# Mutating a minibinder against a DUF423-domain protein

The target is a DUF423-domain-containing protein from Monodopsidaceae.

Target sequence: MVFQALGGISMATSVGLGAYGAHGLASRLKELEKAQIPPASTTASPHEVWSRANAYQQLHSLGLLLTPLLSQPHSKLRALAGFSFSSGIVLFSGGLYAATWTGNRQLSSGAPFGGVAFMIGWVALAVARRRPLSTPKPAL

Starting binder sequence: SKELKRIAKKIGKLFKKGFKAMNDPDPKKAIKGIKKIIDEIDDVLEELAKVDEDPDIKLVLHVILLLLKGLMQQALAAKEAEAAAQAAAHN

Computed backbone of the complex, before any changes:
């Protein structure tokens, strides 16, 4: 229940953030340039960083929606997957958005840990994919 | 199980230590801290190997430790490259 709600809300906000990346971010970058604040990343453009953050938010919002579908209620693996995806979105995508928007590279310092959190979430779902091992009965 | 819970708490502490070490502004302190964390991860992997219960949770904790170790090893390589470049700039 909670992970379905978090995934839906996160996906909805990712659409708005994607639109901002396409239509609003350039104006913000001009403000930073006028303030003599260099881009936070030295290896990718601000638009590339924003798009990566957005894509990973959307992918792992789907991971949150899948969490209750691919795991048993009240299982530790469900909780691990949902927490890992949620914290991954905050650390990776949230950090990259914040660093890009402010020019402050330190706000993205958790992003590598967000990437690890994403991987943990997928591993937890892979292990939790099992349904009860009883023989399924045919539907009548 | 109590043993897996204790190991999970150690893993959480290792994540905190890793975050702090990677963000230390002194590359030499960061390198030293990251190397220590890698050694601690190996110690926890040995502790986990002795646990004889809850095989699904044990597998997940094992993978978490390996993922953290990989992240720390990548961070170590990056910090060592920074230190080498800094030393070359002074020569």
């Amino acid at each position: 229940m909670v992970f379905q709600a978090l995934g839906g809300i996160s996906m909805a906000t990712s659409v708005g953030l994607g639109a901002y990346g396409a239509h609003g971010l350039a104006s913000r970058l001009k403000e930073l340039e006028k303030a003599q604040i260099p881009p936070a990343s030295t290896t990718a453009s601000p638009h590339e960083v924003w798009s990566r953050a957005n894509a990973y938010q959307q992918l792992h919002s789907l991971g949150l929606l899948l969490t209750p579908l691919l795991s048993q209620p009240h299982s530790k693996l469900r909780a691990l997957a949902g927490f890992s995806f949620s914290s991954g979105i905050v650390l990776f995508s949230g950090g990259l958005y914040a660093a890009t928007w402010t020019g402050n590279r330190q706000l993205s310092s958790g992003a590598p840990f967000g990437g690890v959190a994403f991987m943990i979430g997928w591993v937890a779902l892979a292990v939790a994919r099992r349904r009860p091992l009883s023989t399924p009965k045919p539907a009548l | 199980s109590k043993e897996l819970k204790r190991i999970a708490k150690k893993i959480g502490k290792l994540f905190k230590k890793g975050f702090k070490a990677m963000n230390d502004p002194d590359p030499k302190k960061a390198i030293k801290g990251i190397k220590k964390i890698i050694d601690e991860i190996d110690d926890v992997l040995e502790e986990l190997a002795k646990v004889d219960e809850d095989p699904d949770i044990k597998l997940v904790l094992h993978v978490i430790l390996l993922l953290l170790k990989g992240l720390m090893q990548q961070a170590l390589a990056a910090k060592e490259a920074e230190a080498a470049a800094q030393a070359a700039a002074h020569n």

All structures and binding effects described here are model predictions, and none should be taken as an experimental finding.

Round 1. Predicted affinity for the F15I/F19Y/D56N/L59F variant fell far below that of the starting design, which remained the template. The model could no longer place the binder with confidence. In helix 1 of the starting binder, Phe15 had rested on target Phe113 and Val116, and Phe19 on target Ser109, Gly110 and Phe113. In helix 3, Asp56 had lain against target Val127, which Leu59 only grazed. Losing one aromatic ring and adding a hydroxyl to the other may have spoiled the fit around Phe113, but no mutation was tested separately.

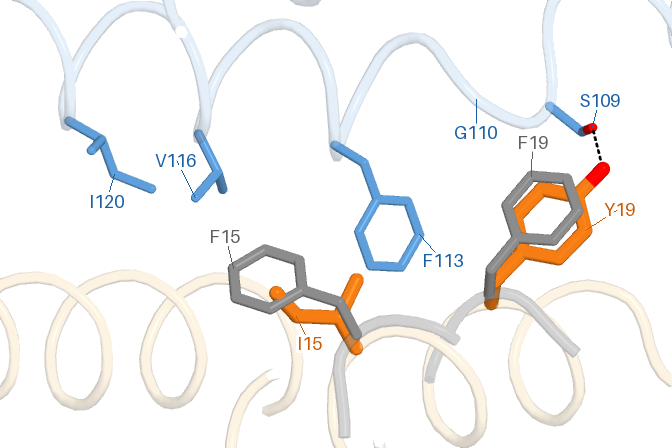
F19Y and F15I near target Ser109, Gly110, Phe113, Val116 and Ile120, with old side chains in gray, new ones in orange and target residues in blue. These views use one predicted model apiece and draw its polar contacts as dashes; the discussion ignores those that don't recur across predictions.

Round 2. G18S likely favored complex formation by a large margin, and the variant became the template. Binder Gly18, in helix 1, had hardly reached target Phe113, whereas serine sat against it. A small side chain plausibly filled a gap beside the ring. Replacing glycine also tends to steady a helix, which may have contributed.

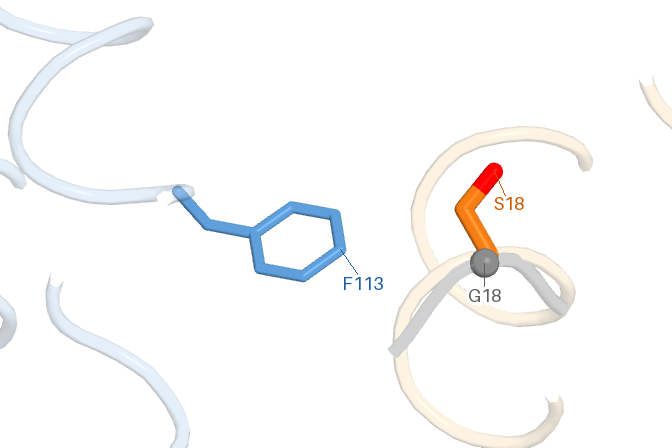
G18S beside target Phe113.

Round 3. With K5D/M22F/D54E, interaction with the target was predicted to be favored, and all three mutations were carried forward. Binder Lys5, in helix 1, had made no lasting contact, but Asp5 formed a salt bridge with target Lys76. Glu54, in a binder loop, just reached the same lysine, and Phe22 took over from methionine against target Phe113.

Nearby, binder Asn23 gained a hydrogen bond to target Ser109 and Met72 settled on Phe113, while Phe15 lost Phe113 and Phe19 lost Ser109. Charge pairing and aromatic packing were both reasonable sources of the gain, though this round could not separate them.

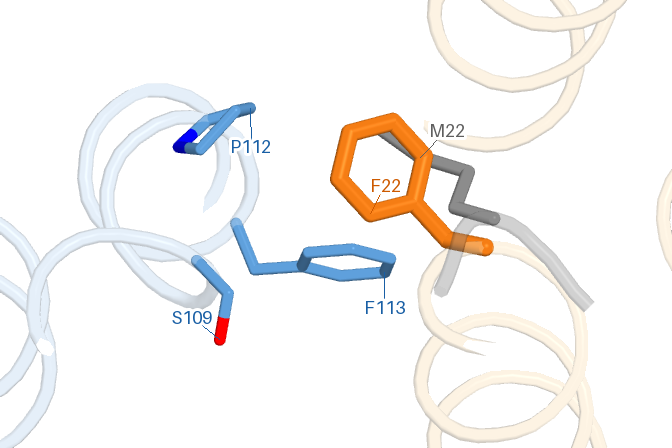
M22F with target Ser109, Pro112 and Phe113.

Round 4. Computed affinity dropped sharply with L71V, so the template was kept. Binder Leu71, in helix 3, had spanned target Pro112, Phe113 and Val116, and the shorter valine reached only Val116. New contacts from binder Phe22 to Ser109 and from Leu68 to Phe113 did not make up for it. Both side chains are hydrophobic, so the likely lesson was that this site needs leucine's reach as well as its nonpolar character.

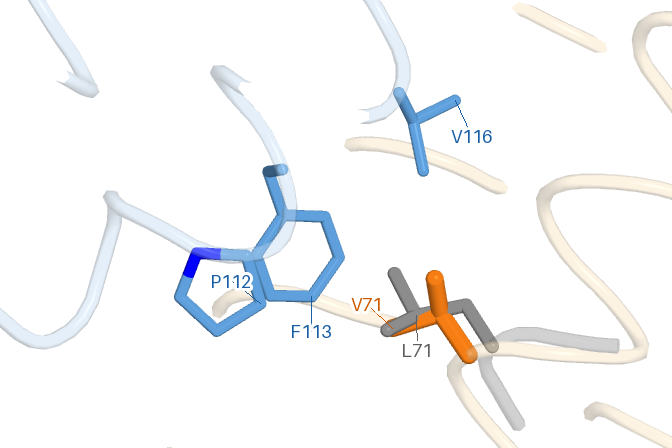
L71V facing target Pro112, Phe113 and Val116.

Round 5. E46K likely left complex formation about where it was, and it was not adopted. Binder position 46, in helix 2, had no steady contact with the target as either glutamate or lysine, which probably explained why a charge reversal mattered so little. Elsewhere, binder Ile57 picked up a contact with target Lys76 without evident benefit.

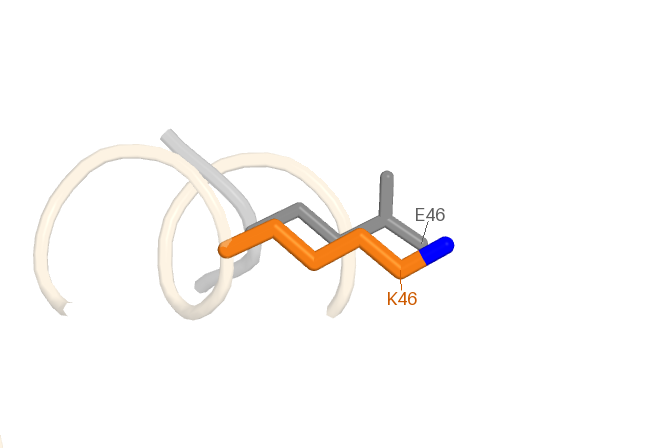
E46K, with no target residue near enough to be drawn.

Round 6. Under L67P, the modelled interaction was strongly disfavored, and the template stood. Binder Leu67 had rested on target Met119, and the proline variant gave no reliable bound structure. Proline lacks the backbone NH needed for helical hydrogen bonding, so it probably distorted helix 3, which carried much of the interface, besides removing the leucine contact.

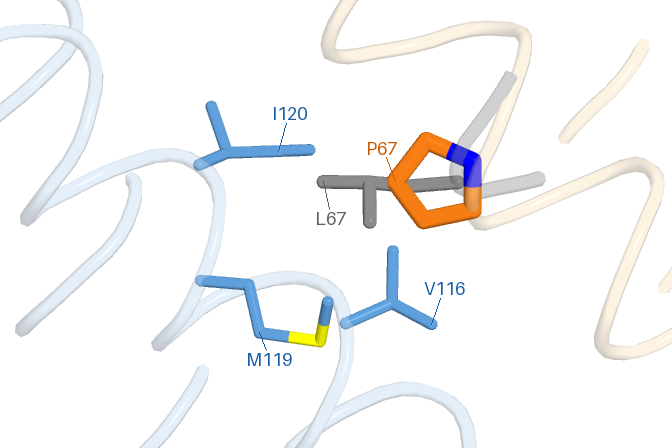
L67P near target Val116, Met119 and Ile120.

Round 7. Predicted affinity for the E46A/K58H/L59F/A78E variant went up, and it became the template. In binder helix 3, Leu59 had only skimmed target Val127, while the larger Phe59 lay against it. Binder positions 46, 58 and 78 made no sustained target contact before or after, and Ile57 lost its contact with target Leu77.

Better coverage of Val127 was the most visible explanation, but the other mutations could have acted through helix stability or overall charge. L59F had also been part of the poorly scoring set in round 1, a reminder that a combination says little about any one member.

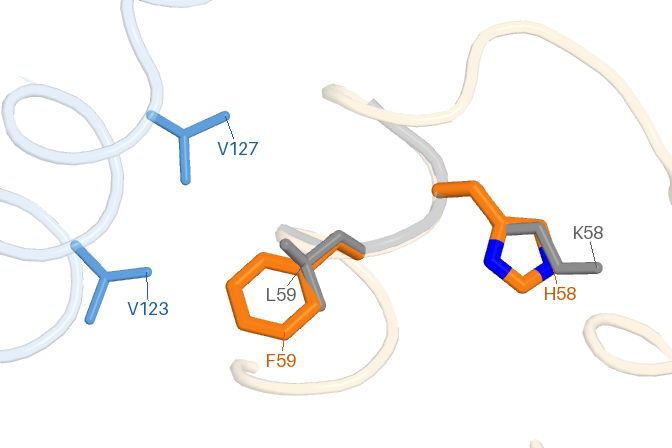
L59F and K58H with target Val123 and Val127.

Round 8. D5K/S18A/E54D/F59L likely disfavored complex formation and was dropped. Restoring binder Lys5 replaced the salt bridge to target Lys76 with two positive charges close together. The shorter Asp54 no longer reached that lysine, and Leu59 went back to brushing target Val127. Ala18 still touched target Phe113, as serine had.

Binder Phe15 gained target Ile120, and a salt bridge that the template made between binder Asp56 and target Arg129 disappeared. Charge repulsion and thinner packing both fitted the decline, and the round did not establish whether alanine could stand in for serine.

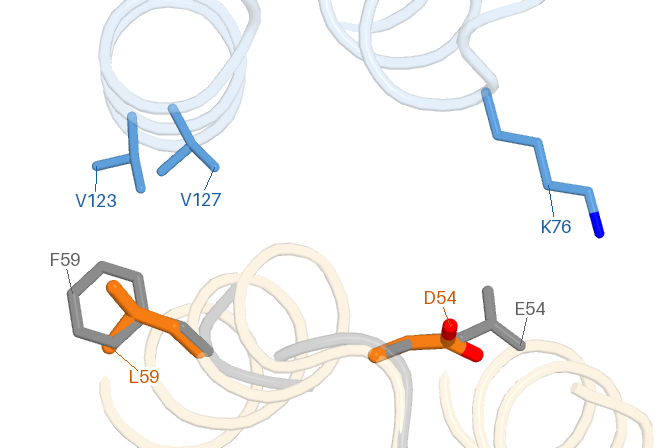
F59L and E54D with target Lys76, Val123 and Val127.

Round 9. With I37V, interaction with the target was predicted to be essentially unaffected, and the template stayed. Neither side chain at this position in binder helix 2 engaged the target. Binder Ile57 regained target Leu77, while the bridge from Asp56 to target Arg129 was lost. Its loss at no clear cost suggested that this bridge was not a major anchor.

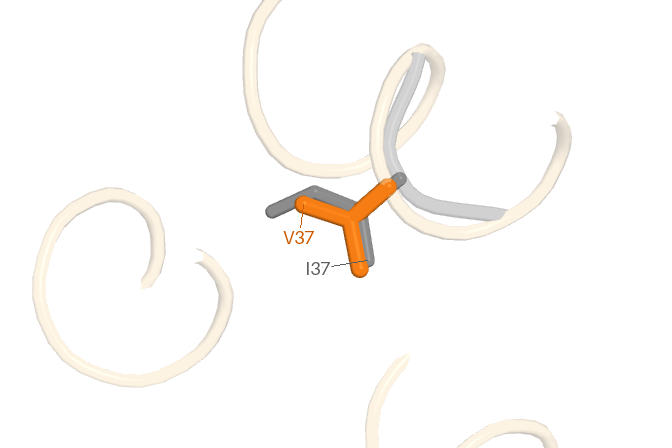
I37V, with no target residue close enough to show.

Round 10. Predicted affinity went down with F22L, so phenylalanine was retained. Leucine at binder position 22 still touched target Phe113, binder Phe15 regained that ring, and Asp56 lost its bridge to target Arg129. These contacts alone did not explain the decline well. One reasonable inference was that a broad aromatic face fits Phe113 better than a branched aliphatic side chain does.

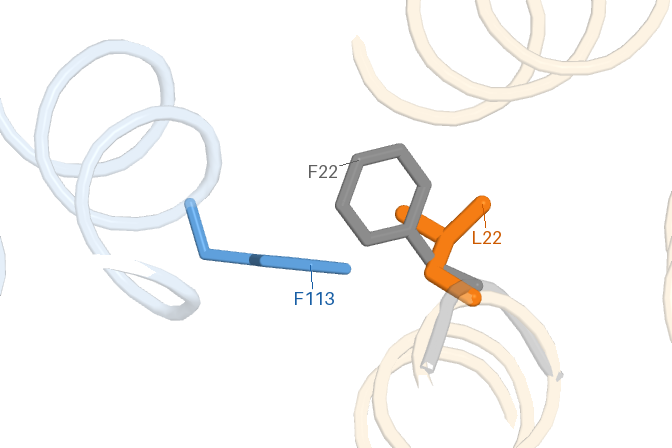
F22L beside target Phe113, with the old binder laid onto the new pose.

Round 11. E54Q/D56W/I57W likely worked against complex formation and was not kept. Binder Gln54 still grazed target Lys76, though without glutamate's charge. Trp56 kept the contact with target Val127 but could not form the salt bridge to Arg129. Where Ile57 had touched Lys76, Trp57 spread across target Lys76, Leu77 and Leu80.

Binder Val60 meanwhile lost Leu77, and Phe22 gained target Ser109. The wider coverage brought no net benefit, perhaps because the bulky rings displaced existing packing, or because acidic side chains were removed near the target's positive charges.

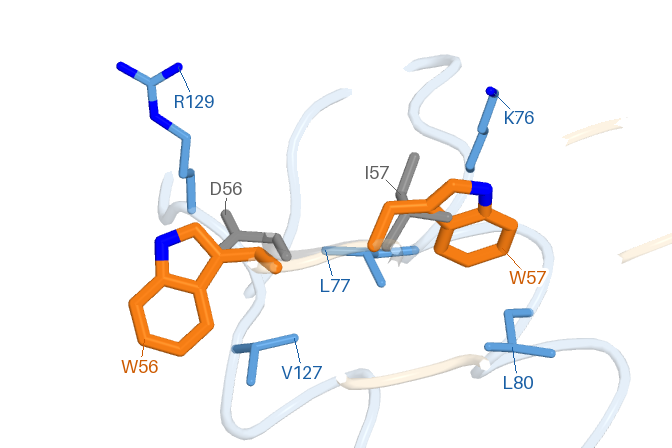
I57W and D56W with target Lys76, Leu77, Leu80, Val127 and Arg129.

Round 12. Under D5E/L71V/M72Y, interaction with the target was predicted to be heavily disfavored, leaving the template unchanged. No dependable complex emerged. In the template, binder Asp5 had paired with target Lys76, Leu71 had covered Pro112, Phe113 and Val116, and Met72 had leaned on Phe113. L71V had already been very costly alone and could account for much of this result, so little could be concluded about Glu5 or Tyr72.

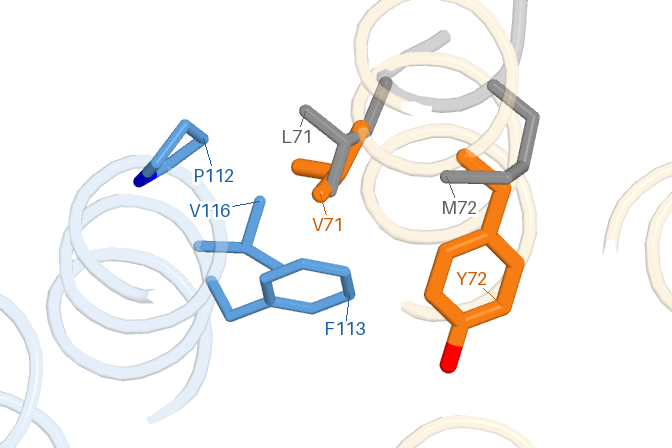
L71V and M72Y near target Pro112, Phe113 and Val116.

Round 13. Computed affinity for the D56A/V60S/L71A variant fell steeply, and it was discarded. Again the binding arrangement was too uncertain to interpret. The mutations trimmed binder Asp56, which had met target Val127 and Arg129, and put a polar serine in place of Val60, which had contacted target Leu77 and Val127. Alanine also shortened position 71 even further than valine had. Stripping side chains from both ends of the helix 3 contact surface probably left too little to hold it in place.

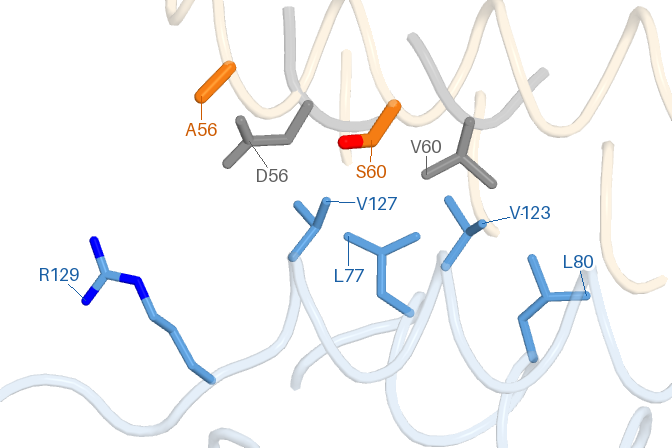
V60S and D56A with target Leu77, Leu80, Val123, Val127 and Arg129.

Round 14. F22W/I57T/L67T likely disfavored complex formation to a large degree, and the template was retained. Binder Trp22 kept target Phe113 and added Pro112, while Thr57 lost the contact that isoleucine had made with target Lys76. Thr67 touched target Val116 as well as Met119, the leucine's original partner.

Threonine is polar and a weaker helix former than leucine, so it may have suited this hydrophobic stretch poorly despite the added contact. The tryptophan could also have been too large, and the effects were not separable.

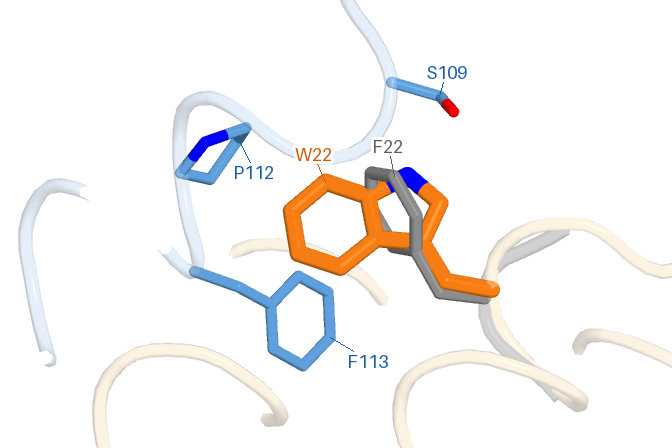
F22W with target Ser109, Pro112 and Phe113.

Round 15. With E80K, the modelled interaction was largely unaffected, and the mutation was not carried forward. Binder position 80, farther along helix 3, stayed clear of the target with either charge. Binder Phe22 gained target Ser109, and the bridge between Asp56 and target Arg129 again vanished without an obvious penalty.

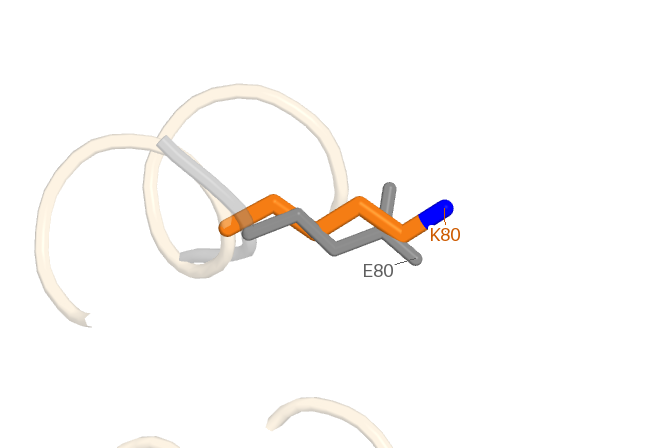
E80K, with no target residue within drawing range.

Round 16. Predicted affinity for the I64V variant stayed about the same, so the template kept its isoleucine. Both side chains at this position in binder helix 3 rested on target Ile120. Unlike the valine at position 71, this one preserved the original contact, which probably explained why it was tolerated.

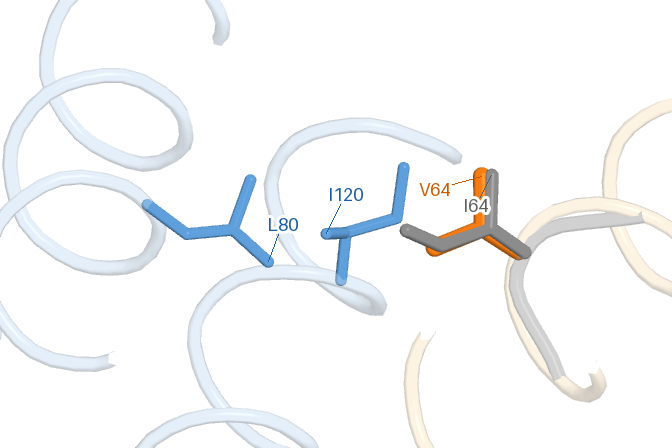
I64V with target Leu80 and Ile120.

The best design overall was the template from round 7, which carried K5D/G18S/M22F/E46A/D54E/K58H/L59F/A78E. It was predicted to bind far better than the starting design, with a confidently modelled interface.

Final binder sequence: SKELDRIAKKIGKLFKKSFKAFNDPDPKKAIKGIKKIIDEIDDVLAELAKVDEEPDIHFVLHVILLLLKGLMQQALAEKEAEAAAQAAAHN

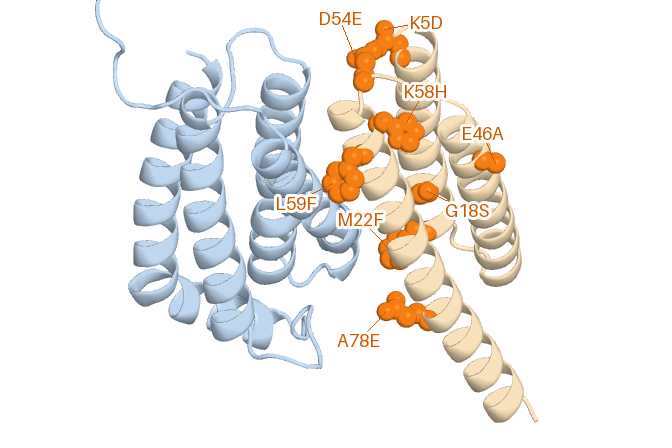
The whole final complex, with the target in pale blue, the binder in pale orange and side chains that differ from the start as orange spheres.

For this target, the predictions favored close, mostly hydrophobic packing centered on target Phe113. The best-supported binder choices there were a small side chain at 18 (serine over glycine), phenylalanine over leucine at 22, and leucine at 71 to reach across target Pro112, Phe113 and Val116. Binder Phe19 and Met72 also met Phe113, Phe15 covered Val116, and Asn23 hydrogen-bonded to Ser109, although none was tested alone.

Along binder helix 3, the favored designs had nonpolar side chains: Leu67 on target Met119, isoleucine or valine at 64 on Ile120, Val63 on Val123, Val60 on Leu77 and Val127, and Phe59 on Val127. Near target Lys76, which binder Ile57 also touched, they had acidic residues at 5 and 54, though that evidence came only from combined mutations. The bridge from binder Asp56 to target Arg129 looked dispensable, and the single mutations at 37, 46 and 80, away from the interface, made little difference.

The predictions argued most clearly against shortening binder Leu71 or putting proline in the contact stretch of helix 3. More tentatively, they disfavored polar residues at 60 and 67, a positive charge facing target Lys76, and tryptophans at 56 and 57.